# Designing a minibinder against a ribbon-helix-helix protein

The target is a ribbon-helix-helix domain-containing protein from an Azospirillum species, possibly just one domain of it. The site combines an exposed strand edge with a nearby loop and helix.

Target sequence: MHTGITDLPAPVDTTIRNVTIRGMRTSMRLENEYWDALDEASEKLGTTWGELLNRICTAAQQHHPDLSYSRAVRVWAVRWFRDQVADAERRARRRAAAQ

Starting binder, 85 residues: SLSEEFRRLVEKIVEAVKETLGFSEENLEEVREIIRDLMKMDVIPKYMGFEVNGYTFKIELKEDKAILRIKKFGKKEWKKLIVPR

The predicted pose of the binder on its target:
Amino acid sequence: MHTGITDLPAPVDTTIRNVTIRGMRTSMRLENEYWDALDEASEKLGTTWGELLNRICTAAQQHHPDLSYSRAVRVWAVRWFRDQVADAERRARRRAAAQ
Amino acid sequence: SLSEEFRRLVEKIVEAVKETLGFSEENLEEVREIIRDLMKMDVIPKYMGFEVNGYTFKIELKEDKAILRIKKFGKKEWKKLIVPR
């Protein structure tokens, strides 16, 4: 399916969300795919997307102070998706082996 | 600065929220101030989001209207409101 590499969906849309990080309201602009990832992850983790984002940014401040909050959130989102794919592949292999 | 058109739109959105969700004046003021802050940006966002009083708000701004989607945490249902500009 190589011909799809240049066929990005419609223009990349961003959303700006008012967020609370370490007790302070601020604005964060991310591409919608990242917000979708945060929404999905927070639902699976049983928390709000705002609390999840606060946890990600607080941890980033401690471990990667040279990254902006939005960059840290994007890295987190990519890692989360990669982990979800790996988990799904492990489950599929276990199902196939059990046959 | 916030144009008169956008000041009116903010008030229409706040009124729609009040009529739909019955928020306290404190929570309505929080909604108002957040939306005002978002609309004061150099480039007014097409898509906006925030949380107030346990609800997620998503706003899509079109040429003739604002579309609000509102969901309470823990619920699956999104409520949709259309606010003419």

Every structure and binding outcome here is computed, not measured. Each design is compared with the reference, the best binder so far. Residues belong to the binder unless labelled as the target's.

## Design 1: K46→H, Y47→P, G49→E

Loop residue K46 grazes target D13. In the first strand, Y47 touches target D13, T14 and T15 and forms a backbone hydrogen bond with target I16, while G49 pairs its backbone with target I16 and N18. Is it correct that this variant is predicted to outperform the reference?

Result: Incorrect; it underperforms badly, with no reliable pose. Proline lacks a backbone NH and may disrupt strand pairing, though no mutation is isolated.

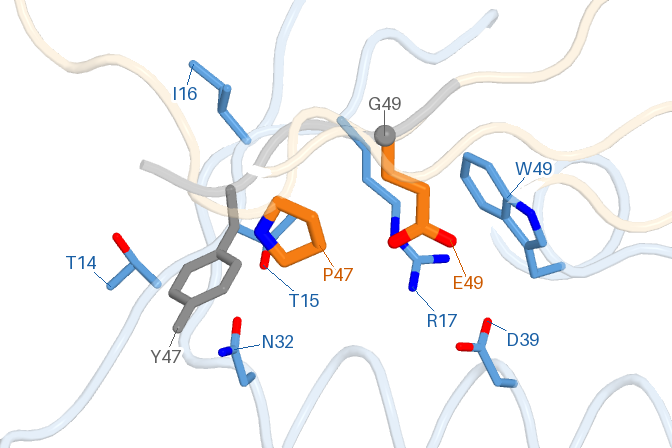
Y47→P and G49→E overlaid on the reference pose near target T15, I16 and R17, with old side chains gray, new ones orange and target residues blue. Only one of the repeated predictions is pictured each time, with dashes for its possible hydrogen bonds; the text goes by what most predictions agree on, which may be fewer bonds.

## Design 2: G49→H

G49 meets target I16 and N18 through backbone alone. For predicted binding, is histidine a gain, loss or wash?

Result: Loss. The complex becomes uncertain, perhaps because the ring crowds the paired strands.

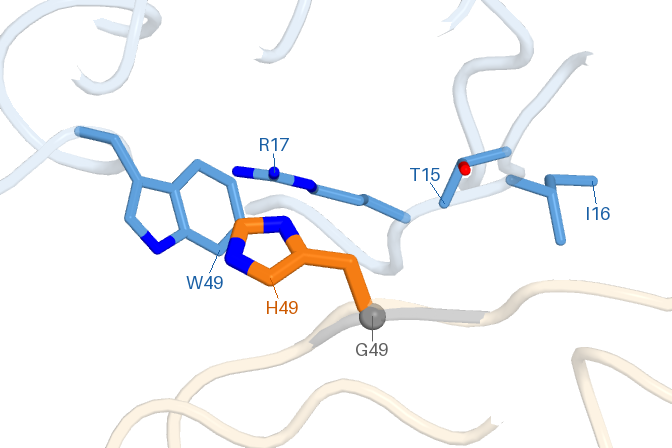
G49→H overlaid on the reference pose beside target T15, I16, R17 and W49.

## Design 3: E30→D, V52→S, K58→I

E30, in the second helix, forms a salt bridge with target R25. Strand residue V52 has no lasting target contact. K58, in the second strand, bridges to target D39 but lies near the like-charged target R17. Does predicted binding go down?

Result: Yes, it drops, and no dependable pose emerges. Disturbed salt bridges could contribute, but the mutations cannot be separated.

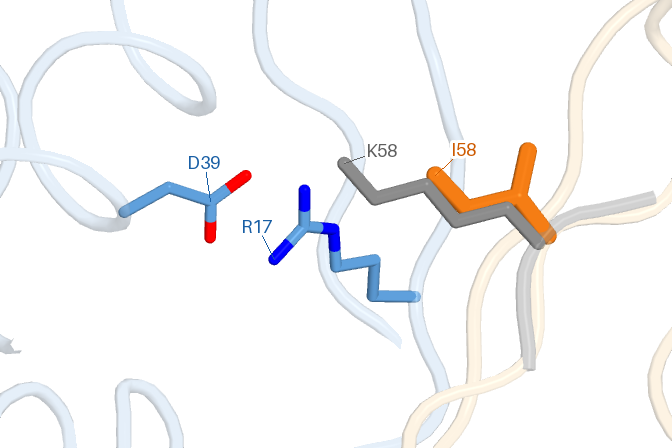
K58→I overlaid on the reference pose near target R17 and D39.

## Design 4: G49→K

G49 lies along target I16 and N18. True or false: lysine here strengthens predicted binding.

Result: False; it gets much weaker, and the binder cannot be placed reliably. A long, positive side chain probably fits poorly beside target R17.

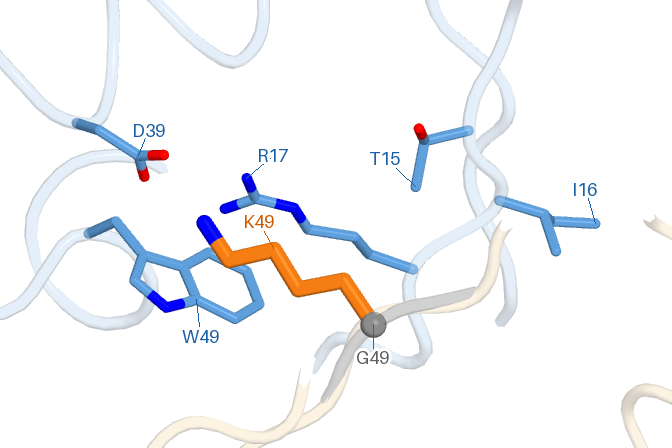
G49→K overlaid on the reference pose near target T15, R17 and D39.

## Design 5: G49→V

Glycine offers no side chain while pairing with target I16 and N18. What would you expect valine to do to binding?

Result: Probably strengthen it, so this becomes the reference. V49 packs against target T15 and R17 and keeps the backbone bond to target N18. E51 gains packing with target T48, although several contacts with target I16 and D13 disappear. Compact, beta-branched valine likely supports the strand while filling a shallow space.

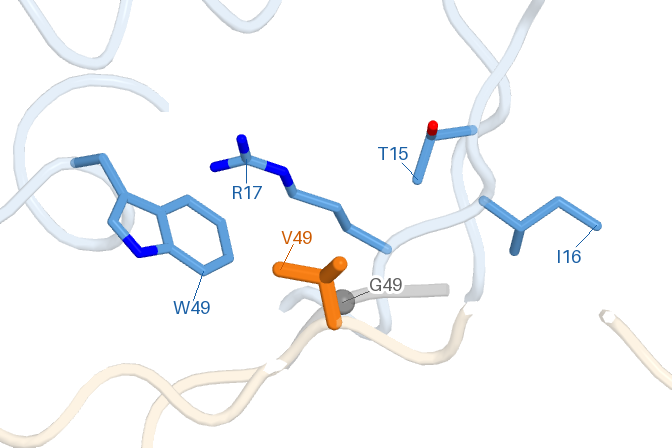
G49→V beside target T15, I16, R17 and W49.

## Design 6: V49→A

V49 rests against target T15 and R17. Predict the consequence of alanine for target engagement.

Result: Probably weaker engagement. A49 still touches target R17 and regains the backbone bond to target I16, and the K58 salt bridge and L38 packing return. These apparently cannot replace valine's fuller packing and strand preference.

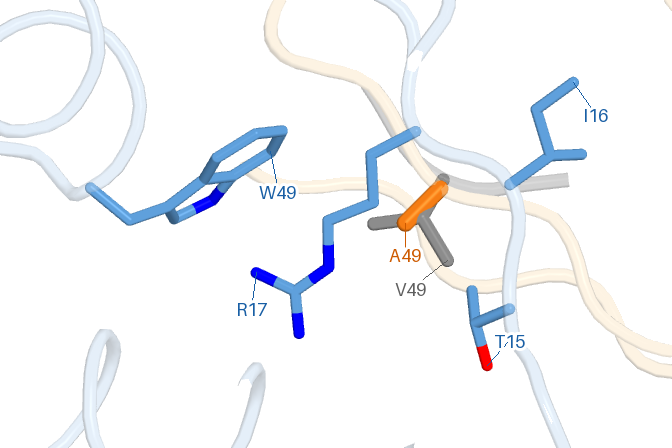
V49→A beside target T15, I16, R17 and W49.

## Design 7: V49→M

V49 combines pairing to target N18 with packing on target T15 and R17. Is it correct that methionine outperforms it in the model?

Result: Incorrect; it does far worse, with no trustworthy pose. Hydrophobicity alone seems insufficient, and methionine may be too long.

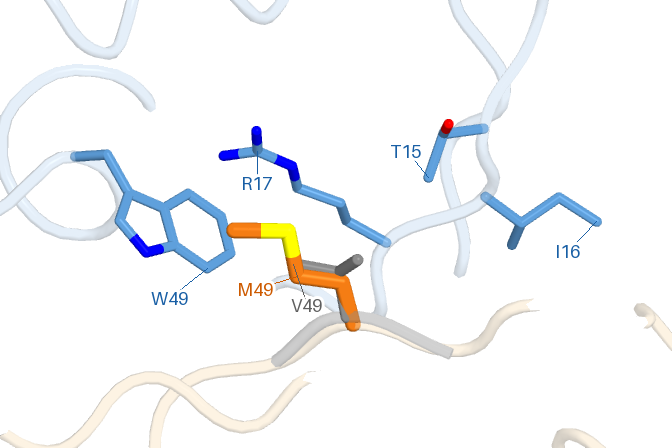
V49→M near target T15, I16, R17 and W49.

## Design 8: V49→I, E51→N, F73→K

V49 touches target T15 and R17. Strand residue E51 hydrogen-bonds to target T48, W49 and the backbone of target G50. Loop residue F73 covers target G46, T47 and T48. Is a gain, loss or wash predicted?

Result: A large loss, leaving the pose unresolved. Three contact points change together, so isoleucine itself cannot be judged.

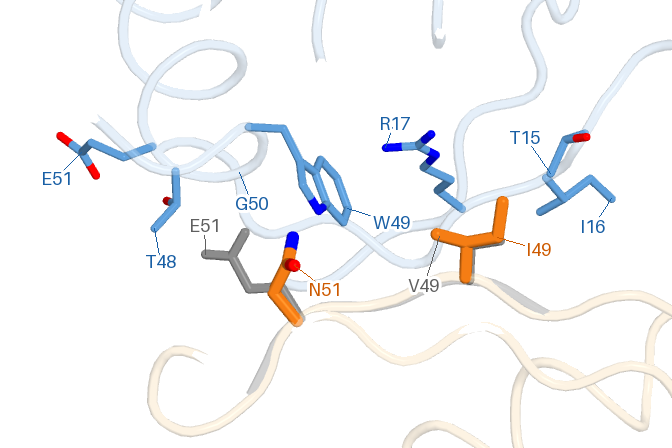
V49→I and E51→N overlaid on the reference pose near target R17, T48, W49 and G50.

## Design 9: F50→W

F50, in the first strand, only brushes target N18 and W49. With tryptophan, does predicted binding go down?

Result: No, it goes up, and W50 is carried forward. The larger ring packs against target N18, plausibly filling a gap. Target I16 loses M41 but gains packing from P45 and M48 and a backbone bond from V49.

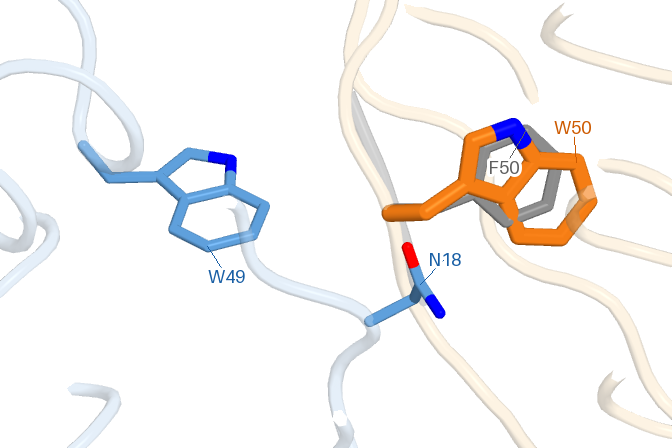
F50→W beside target N18 and W49.

## Design 10: E51→P

E51 hydrogen-bonds to target T48, W49 and G50. True or false: proline strengthens predicted binding.

Result: False; it gets far weaker, without a credible pose. Proline removes the carboxylate and probably distorts the strand.

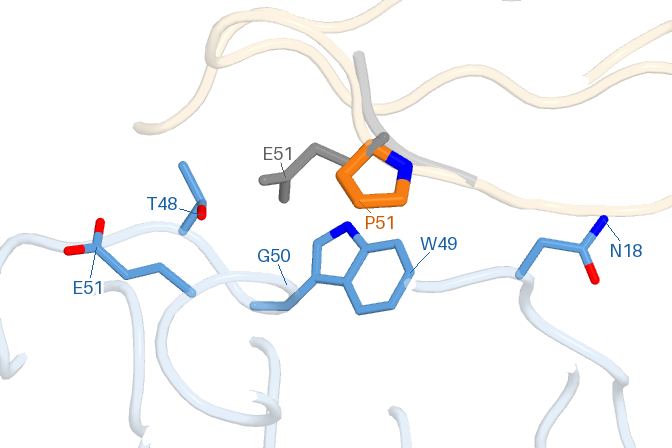
E51→P near target N18, T48, W49 and G50.

## Design 11: V49→G

V49 now pairs with target I16 and N18 and packs against target R17. What would you expect restoring glycine to do?

Result: Probably weaken binding greatly; the pose becomes uncertain. Glycine allowed a defined pose in the starting binder, so its flexibility may cost more alongside W50.

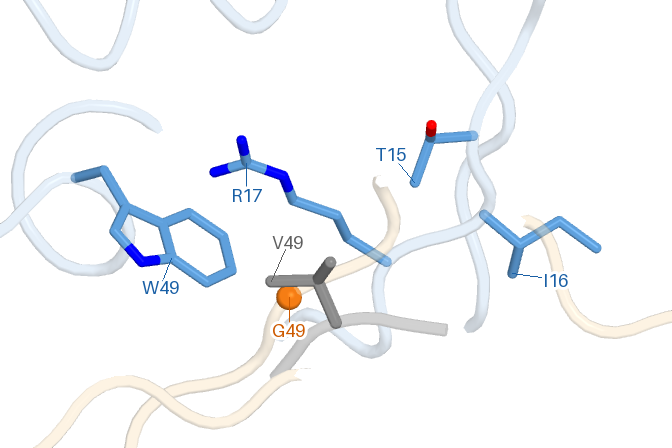
V49→G overlaid on the reference pose beside target T15, I16, R17 and W49.

## Design 12: I34→V

I34, in the second helix, sits against target N18 and R25. Predict the consequence of valine for engagement.

Result: Probably stronger engagement, making this the reference. V34 keeps the same partners. Target R25 trades a salt bridge with E33 for one with E30 and gains a hydrogen bond to the E51 backbone. The smaller side chain may let that arginine settle better.

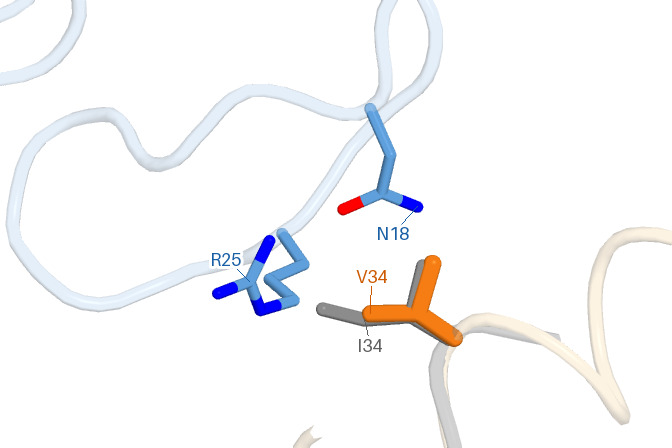
I34→V beside target N18 and R25.

## Design 13: W50→T

W50 packs against target N18. Is it correct that threonine is predicted to outperform it?

Result: Incorrect; it falls far short. T50 still touches target N18 and adds hydrogen bonds to target N18 and R25, but V34 loses target N18 and M48 loses target I16. The broad ring seems worth more than the added polar contacts.

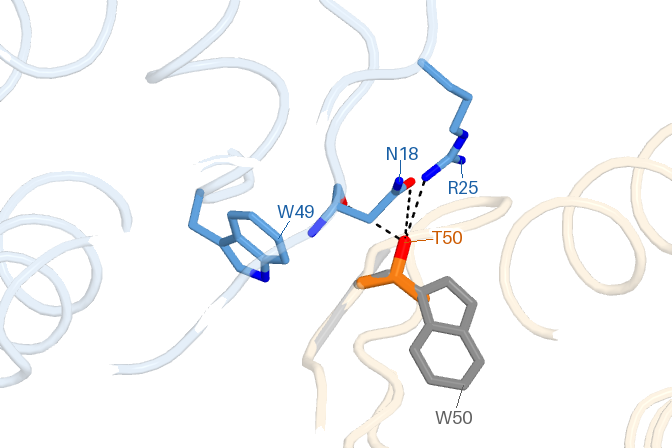
W50→T near target N18, R25 and W49.

## Design 14: L38→F, Y47→K, M48→V

Helix residue L38 has no persistent target contact. Y47 packs against target T15, and its strand neighbour M48 against target I16 and N18. Is a gain, loss or wash predicted?

Result: Gain, and all three mutations join the reference. F38 makes no stable target contact, K47 just skims target I16, and V48 packs against target I16 and R17. Valine may steady the strand, but the contacts do not single out a cause.

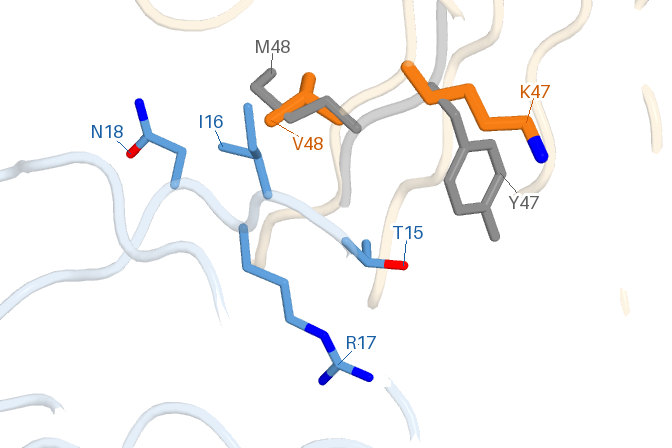
M48→V and Y47→K along target T15, I16, R17 and N18.

## Design 15: V34→A, M41→G, K47→Y

V34 contacts target N18 and R25. Loop residue M41 packs against target I16, which K47 grazes. Does predicted binding go down?

Result: Yes, sharply. A34 hardly reaches its partners, G41 loses target I16, and target R25 exchanges E30 and E51 for D37. Y47 hydrogen-bonds to target T15 and F73 reaches target E43, but lost packing likely outweighs these gains. No single mutation can be blamed.

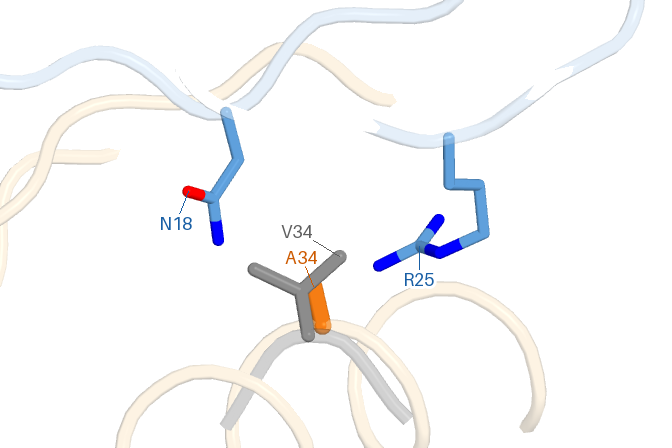
V34→A beside target N18 and R25.

## Design 16: F73→Y

F73 lies over target G46, T47 and T48. True or false: tyrosine strengthens predicted binding.

Result: False; it is essentially unchanged, so F73 stays. Y73 keeps the packing and hydrogen-bonds to the backbone of target T47, a bond that may merely replace one with water.

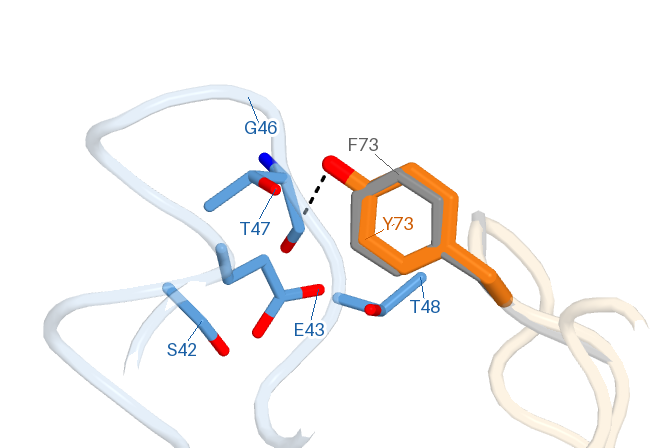
F73→Y near target G46, T47 and T48.

## Design 17: E51→D

E51 hydrogen-bonds to target T48, W49 and G50, and through its backbone to target R25. What would you expect aspartate to do to binding?

Result: Probably weaken it greatly. D51 keeps its bonds to target R25 and G50 and still touches target W49, but loses the hydrogen bonds to target T48 and W49. The charge is unchanged, which suggests that reach matters.

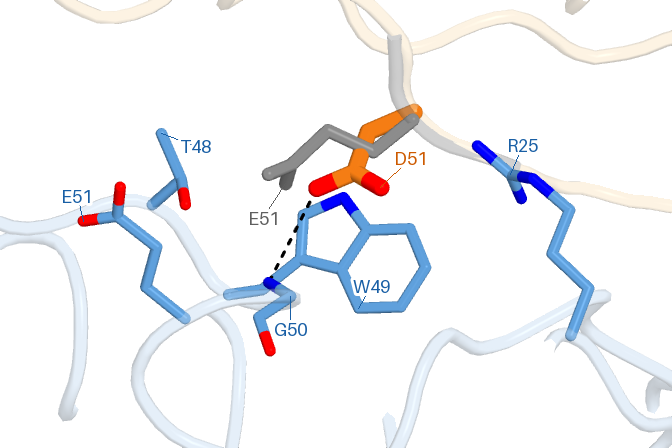
E51→D near target R25, T48, W49 and G50.

## Design 18: E51→S

The E51 side chain reaches target T48, W49 and G50. Predict the consequence of serine for engagement.

Result: Probably much weaker engagement. S51 retains only the backbone bond to target R25 and packing against target W49. Its hydroxyl appears too short to stand in for glutamate.

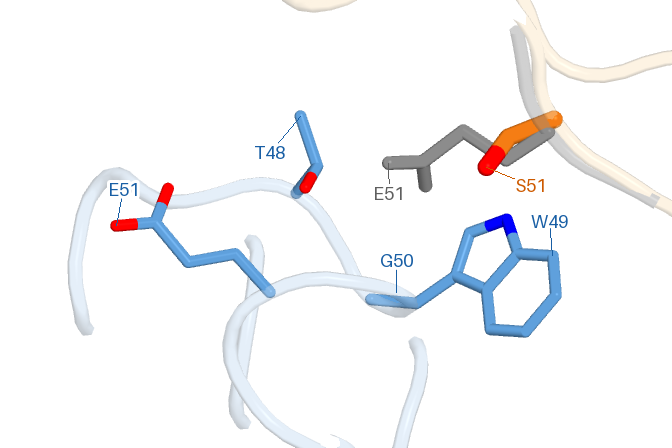
E51→S near target T48, W49, G50 and E51.

## The best design

Design 14 is the best overall, carrying I34→V, L38→F, Y47→K, M48→V, G49→V and F50→W. It is predicted to bind far better than the starting binder, with a confidently modelled interface.

Final sequence: SLSEEFRRLVEKIVEAVKETLGFSEENLEEVREVIRDFMKMDVIPKKVVWEVNGYTFKIELKEDKAILRIKKFGKKEWKKLIVPR

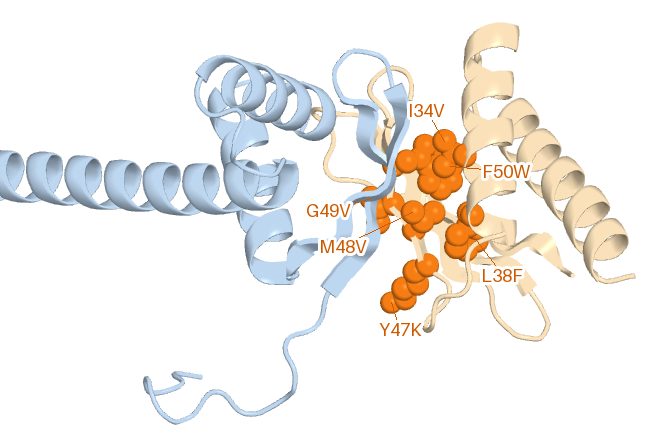
The whole final complex, with the target pale blue, the binder pale orange and side chains that differ from the start as orange spheres.

## What this target wants from a binder

The predictions favor a binder strand paired with target I16 and N18. Valine suits position 49, where glycine, alanine, histidine, lysine and methionine all fare worse. Position 50 favors tryptophan against target N18. Position 51 favors glutamate, long enough to hydrogen-bond with target T48, W49 and G50.

Around that strand, the best model places V34 against target N18 and R25, and E30 in a salt bridge with target R25. M41, V43 and V48 cover target I16, and T56 hydrogen-bonds to target W49. Either phenylalanine or tyrosine at 73 serves against the target's G46–T48 loop.

The predictions argue against proline in the pairing strand, long or bulky side chains at 49, shorter ones at 51, and giving up the ring at 50 for extra hydrogen bonds.